The target is a DUF1697 domain-containing protein from Micrococcales.

Target sequence: MPTHVVLLRGVNLGARNKVPMARLRELLTELGYAEVRTFLQSGNVLLSSRRSGSRVAADVRAAIAGEWSLDIPVITRTVSELGAVLAADPLPGASADPRCYLVTFLDAPLSADGQKRLETGEFGDEQWAVIGREVYTWTARGIHDAKVIRALGSKAVGATGTARNWDTVRKLHALALDG

Starting minibinder sequence: EEEEESDDDISEEEYDKMFEYYSNEYKKYGEGILTMRYAQFANSTDDEKEIKEFSKILKRVEEENQ

Predicted structure:
Amino acid sequence: MPTHVVLLRGVNLGARNKVPMARLRELLTELGYAEVRTFLQSGNVLLSSRRSGSRVAADVRAAIAGEWSLDIPVITRTVSELGAVLAADPLPGASADPRCYLVTFLDAPLSADGQKRLETGEFGDEQWAVIGREVYTWTARGIHDAKVIRALGSKAVGATGTARNWDTVRKLHALALDG
Amino acid sequence: EEEEESDDDISEEEYDKMFEYYSNEYKKYGEGILTMRYAQFANSTDDEKEIKEFSKILKRVEEENQ
Repeated sequence: MPTHVVLLRGVNLGARNKVPMARLRELLTELGYAEVRTFLQSGNVLLSSRRSGSRVAADVRAAIAGEWSLDIPVITRTVSELGAVLAADPLPGASADPRCYLVTFLDAPLSADGQKRLETGEFGDEQWAVIGREVYTWTARGIHDAKVIRALGSKAVGATGTARNWDTVRKLHALALDG
Repeated sequence: EEEEESDDDISEEEYDKMFEYYSNEYKKYGEGILTMRYAQFANSTDDEKEIKEFSKILKRVEEENQ
């Protein structure tokens, strides 16, 4: 069974940071990682390893740099940590309408500035919550008026972060459990 | 002289490639993918002009593929 979920930041964003998932699976298998699978084109990797999440992240980042000359930030969670995200589900009603329900995974706690922006911003009917190293957001109109997403711009957060929608988080967790 | 594009705009070729790419993602994965890709792009840059241009592409993808 996979032990880790690996989340790449900012890959395959149109023409930017092209990382072919099939080749990535091959590279990670060559490095000795077991049960390597990918899901979607946004850089979601399942794998099995006894190494720590931080060591896995470093290995993946180095492999991508060696193969494609790209410096891609890498965030890891254990399968158990991913399950805890789903169990937390802190936004009332958001999982019943998951199209615009996002989890932003951080490599460090949200900065004081990021927290202040969330607490002081005017977001209308958009929702947010912060638990540990995850920021949960729900945006009523998707891409048309995503004020809370804009408040979480890269430098304001003070950490490396990458977003996945609720459906992707659920599917990654299910894939990890099915084995 | 009339100027059709500024140096700061993405090329028509790049725009068309992005539009096709995200249209295909939308057709394959459905609703929610565009909001996620927007958030991922916004996470990766502080350039408001880039974010606005990317947002325009995604909005067109949504409109043309609903």

All structures and outcomes described here are computational predictions, not laboratory measurements.

The first trial, T35V, scores about level with the starting design. Thr35, in the binder's second helix, rests against Cys100, Leu102 and Gly142 of the target, and the similarly sized valine keeps all but Leu102. Elsewhere, binder Arg37 loses its contacts, while Thr45 gains a backbone hydrogen bond to target Ser154 and Leu58 meets target Ile143. These changes may offset one another. The starting design remains the template, the best design so far, on which each trial is built.

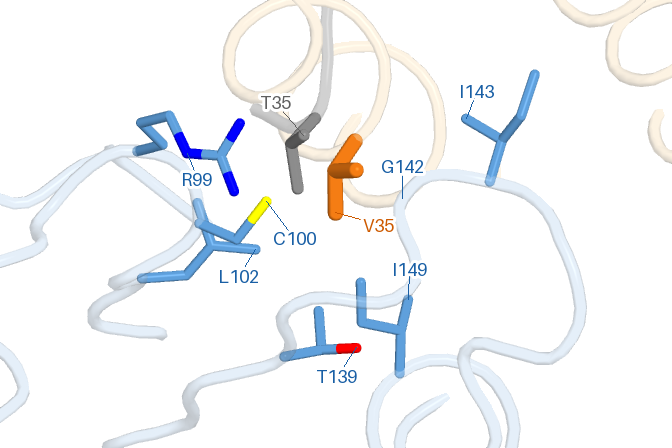
T35V beside target Cys100, Leu102 and Gly142, with the old side chain in gray, the new one in orange and target residues in blue. Dashes in these pictures mark polar contacts in a single prediction; the text counts only contacts that most of the models share.

F41H likewise leaves predicted affinity essentially unchanged. Phe41 of helix 2 lies against target Arg16, whereas the smaller, more polar histidine only grazes Arg16 and Leu13. Close packing here appears to contribute little, and the template keeps phenylalanine.

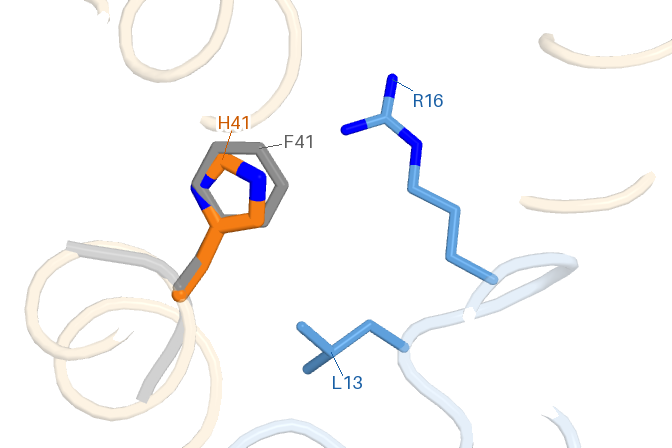
F41H with target Leu13 and Arg16.

With D46N, the modelled interface again holds steady, and the substitution is not adopted. In the binder loop after helix 2, Asp46 hydrogen-bonds to target Ser154 and the backbone of Lys155. Asparagine still leans on Lys155 but forms neither bond, suggesting that both the bonds and the negative charge are dispensable.

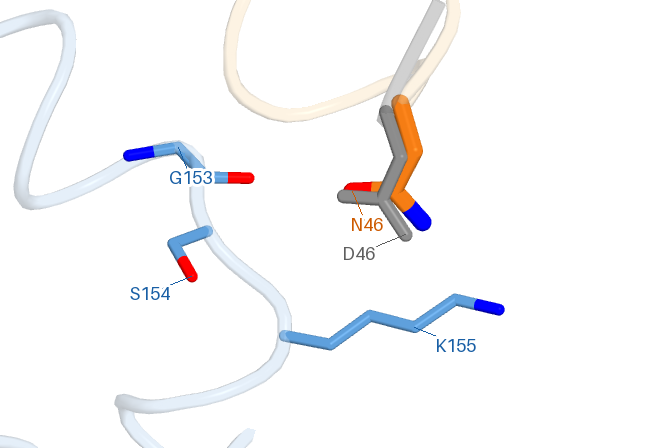
D46N near target Gly153, Ser154 and Lys155.

R37Y scores far below the template. Arg37 of helix 2 hydrogen-bonds to the target backbone at Val11 and Asn12 and lies against Ser42. The tyrosine variant cannot be placed reliably on the target, so its contacts are unknown. A rigid aromatic ring may fit poorly where a flexible arginine reaches backbone carbonyls.

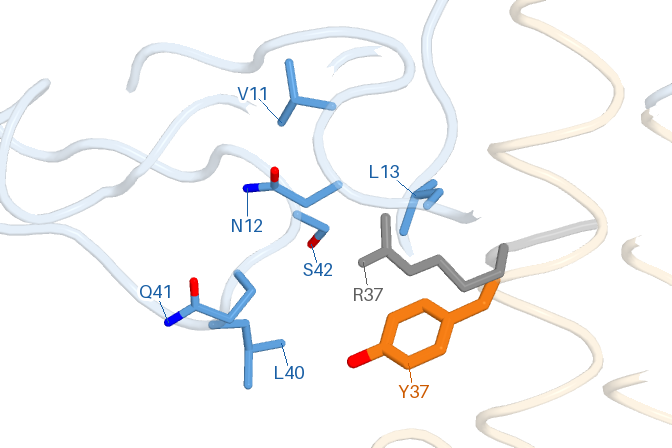
R37Y among target Val11, Asn12 and Ser42.

Predicted affinity also decreases sharply with A39L. The methyl group of Ala39, in helix 2, touches target Ile149, and no dependable binding arrangement emerges once leucine replaces it. Both residues are hydrophobic, so lack of room is the likelier explanation.

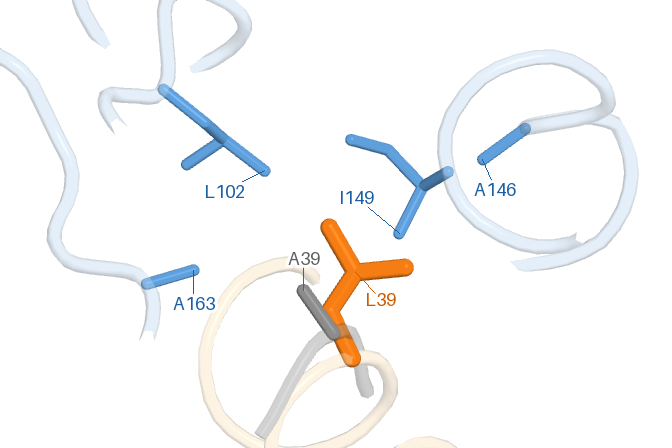
A39L with target Leu102, Ala146, Ile149 and Ala163.

The next trial, Q40H, makes the modelled interaction much weaker. Gln40 of helix 2 sits against target Ala163 and hydrogen-bonds to its backbone. With histidine, the position of the binder becomes uncertain. The ring may be unable to match the reach and geometry of the amide, though no reliable structure confirms this.

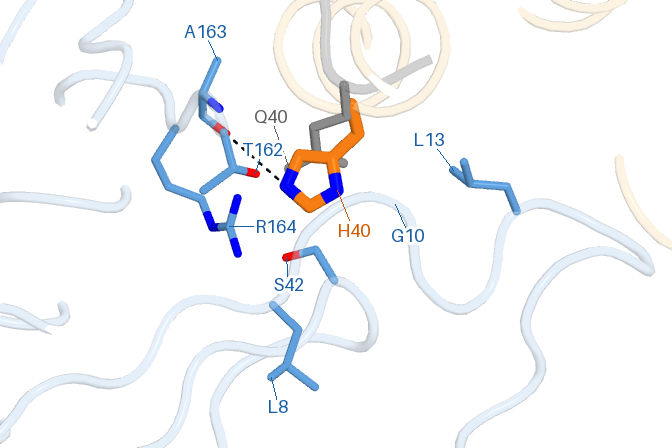
Q40H near target Gly10, Thr162, Ala163 and Arg164.

Under M36W/D46W, the modelled interface deteriorates severely, and the starting design is still the template. Binder Met36, in helix 2, normally fits against target Arg164 and Asn165, while Asp46 engages target Ser154 and Lys155. The variant yields no trustworthy complex. Tryptophan could plausibly overcrowd the methionine site, but the effects of the two substitutions cannot be separated.

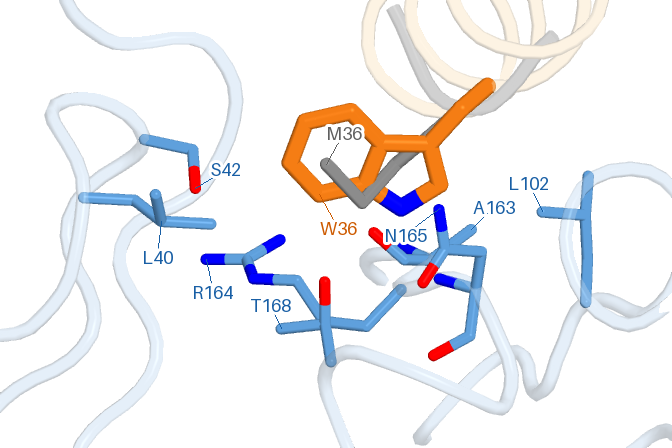
M36W with target Leu40, Ser42, Arg164 and Asn165.

With A42V/D47N, predicted affinity increases greatly, and this variant becomes the template. Ala42 of helix 2 only skims target Ile149, Gly153 and Ser154, whereas valine packs against Ile149 and Arg150. Binder loop residue 47 has no persistent target contact as either aspartate or asparagine, and binder Tyr38 loses its contact with target Ala146. Valine may fill space that alanine leaves empty, although removing the charge at position 47 could also contribute.

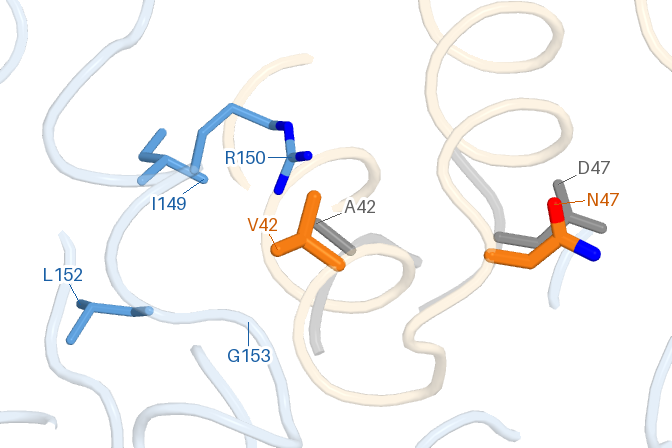
A42V/D47N with target Ile149, Arg150, Leu152 and Gly153.

R37G/Q40D scores below this new template and is discarded. Glycine gives up the contacts of Arg37 with target Asn12 and Ser42. Asp40, shorter than glutamine, leaves target Ala163 and instead hydrogen-bonds to Thr162 and the backbone of Gly10. Binder Tyr22 also disengages from target Gly14, and binder Asn43 loses its bond to Ala163. The new bonds apparently do not repay these losses, though either substitution could be responsible.

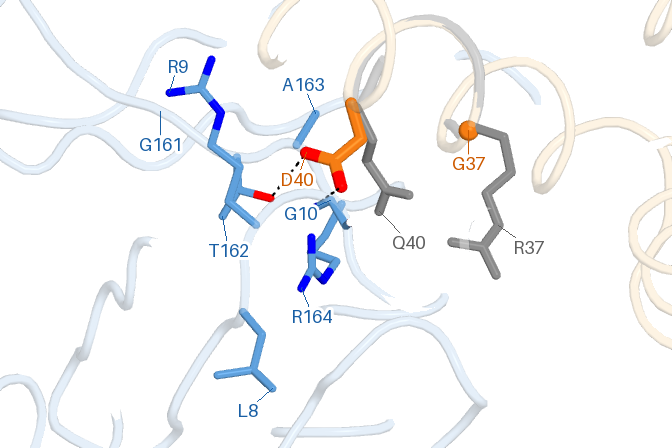
R37G/Q40D with target Gly10, Thr162 and Ala163.

The modelled interaction gets stronger with N43Q, which is carried into the template. Asn43 of helix 2 touches target Gly161 and hydrogen-bonds to the Ala163 backbone. Glutamine retains that bond, adds others to target Thr104 and the Leu152 backbone, and nestles against Val157 and Thr162, while its own backbone bonds to Arg9. The extra methylene probably brings the amide within reach of more partners. Nearby, binder Val42 gains a backbone-to-backbone bond with target Ser154, although it and Ala39 lose contact with Ile149. In helix 3, binder Leu58 and Glu62 settle against target Ile143 and His144, respectively.

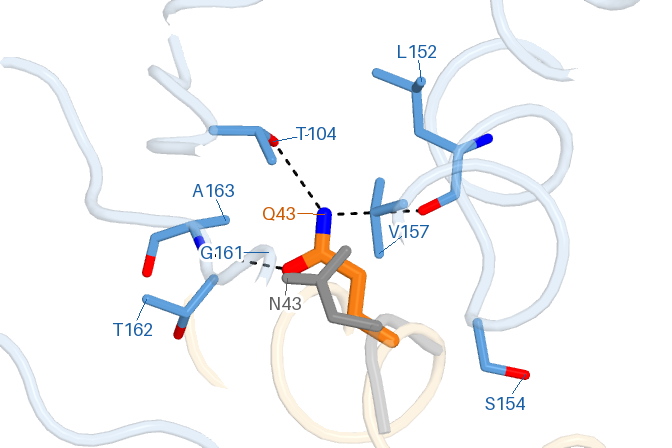
N43Q among target Thr104, Leu152, Val157, Thr162 and Ala163.

E31Y/L58D brings a large decrease in predicted affinity. Glu31 of helix 2 forms a salt bridge with target Arg99; tyrosine stays against Arg99 and bonds to the Ile143 backbone, but cannot pair with the charge. Asp58 exchanges leucine's hydrophobic contact with target Ile143 for packing and a hydrogen bond with His144. Other contacts shift too, with binder Tyr21 and Tyr22 no longer packing against target Gly14. The lost salt bridge and a new charge beside a nonpolar surface are both plausible causes.

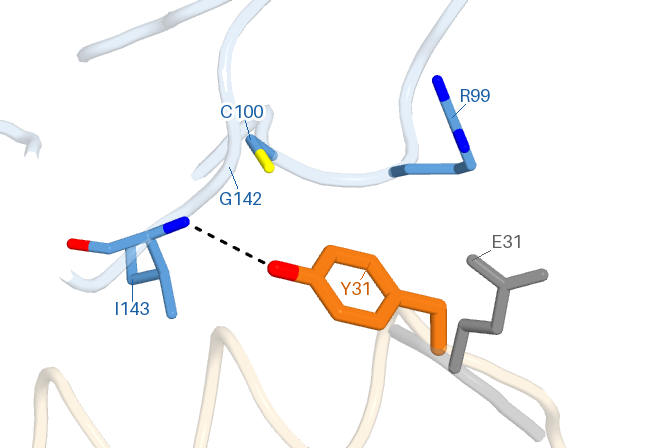
E31Y beside target Arg99, Cys100, Gly142 and Ile143.

Y21L makes no appreciable difference to the modelled interaction and is not retained. Tyr21 of helix 1 hydrogen-bonds to the backbone of target Asn12 and covers Gly14, whereas leucine contacts Gln41. Among other adjustments, binder Met18 replaces Tyr22 in packing against Gly14, and binder Tyr29 reaches target Phe39. Such repacking may compensate for the missing tyrosine.

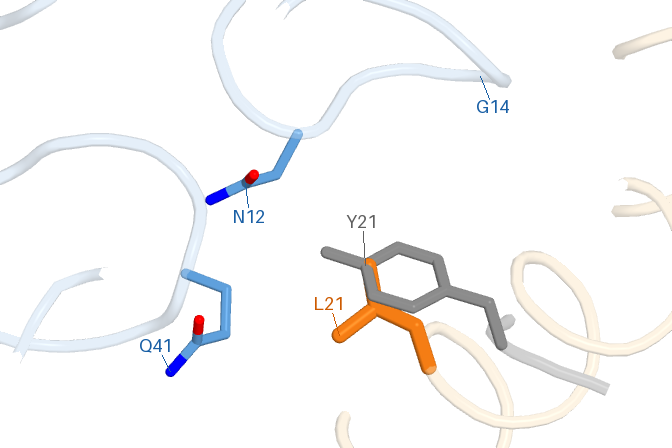
Y21L with target Asn12, Gly14 and Gln41.

The modelled interface deteriorates with L34G/Y38F, so the template stands. In helix 2, residue 34 only brushes target Ile143 before and after, and Phe38 preserves tyrosine's packing against target Ile143, Ile149 and Arg150. Binder Glu62 no longer packs against target His144, but the contacts do little to explain the result. Glycine may destabilize the helix, or the tyrosine hydroxyl may matter in a less visible way.

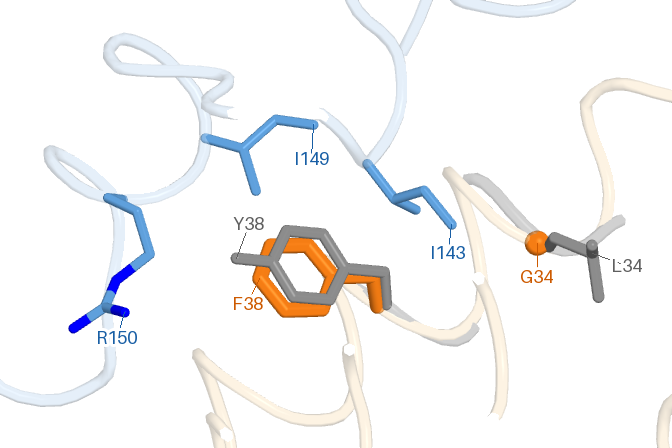
L34G/Y38F with target Ile143, Ile149 and Arg150.

F41Y/T45I scores on a par with the template and is set aside. Phe41 now contacts both Leu13 and Arg16 of the target, and tyrosine keeps only Leu13. In the binder loop, Ile45 picks up Arg16 but lacks threonine's backbone bond to target Ser154, while binder Gln43 loses its bond to Leu152. The new packing may roughly balance what is lost.

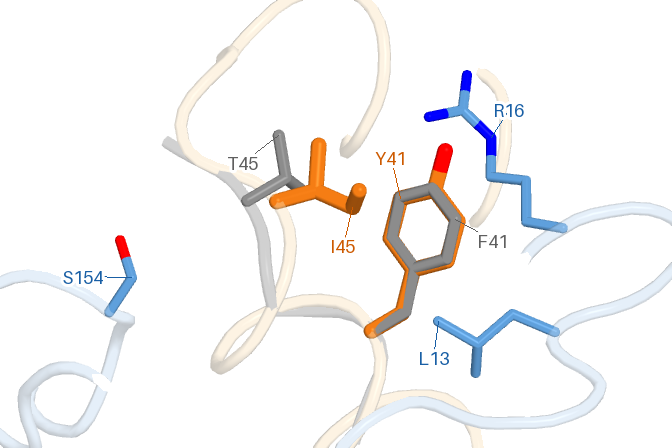
F41Y/T45I near target Leu13, Arg16 and Ser154.

After K59L/E62I, both in helix 3, predicted affinity stays about the same and the template is kept. Leucine reproduces the packing of Lys59 against target Ile143 and His144, suggesting that lysine serves mainly through its hydrocarbon chain. Ile62 loses glutamate's hydrogen bond and packing with His144 and makes only glancing contact with Ile143. The salt bridge from binder Glu31 to target Arg99 also disappears, which argues against its loss alone explaining E31Y/L58D.

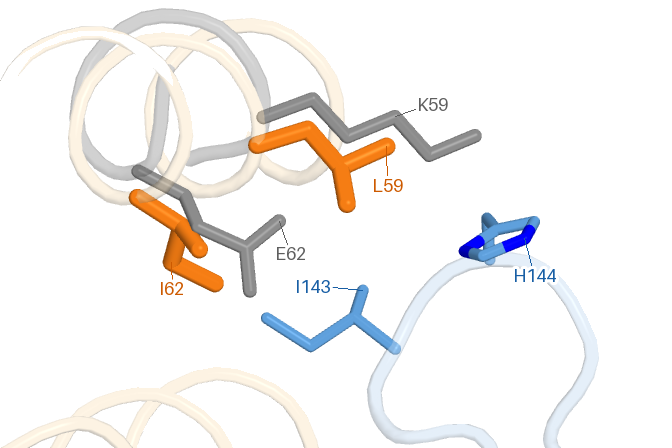
K59L/E62I beside target Ile143 and His144.

The best design overall is therefore A42V/N43Q/D47N, which scores far above the starting design and has a confidently predicted interface.

Final sequence: EEEEESDDDISEEEYDKMFEYYSNEYKKYGEGILTMRYAQFVQSTDNEKEIKEFSKILKRVEEENQ

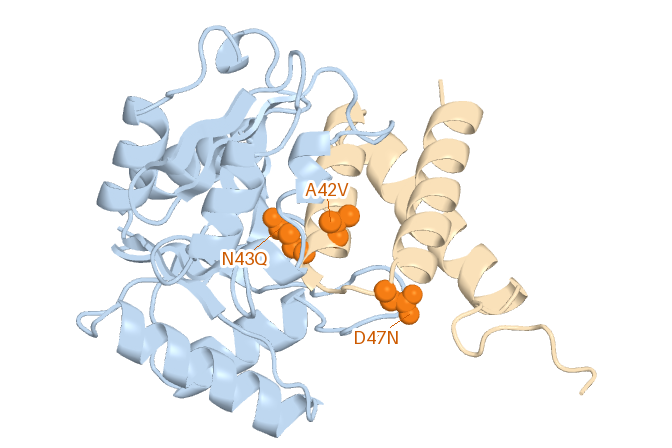
The whole final complex, with the target in pale blue, the binder in pale orange and the side chains changed by A42V/N43Q/D47N as orange spheres.

Against this target, the predictions favor an interface carried by helix 2, combining closely fitted side chains with hydrogen bonds to the target backbone. The clearest individual preference is glutamine over asparagine at binder position 43, where it reaches target Thr104, Leu152 and Ala163. Valine at 42, against target Arg150, is favored together with asparagine at 47. The predictions also support keeping arginine at 37 for the target's Val11 and Asn12 backbone, a small residue at 39, and glutamine at 40 for target Ala163. Evidence for retaining binder Glu31, Leu34, Met36, Tyr38 and Leu58 is less direct because it comes from paired substitutions, but it is consistent with a need for nonpolar packing around target Ile143 and Ile149 and a flexible side chain beside Arg164 and Asn165.

Binder positions 21, 35, 41, 45, 59 and 62 tolerate the replacements tried, as does 46 with asparagine, without any predicted gain. The changes to avoid are rings or added bulk at 37, 39 and 40 and, more tentatively, tryptophan at 36, glycine within helix 2, and a negative charge at 58 beside target Ile143.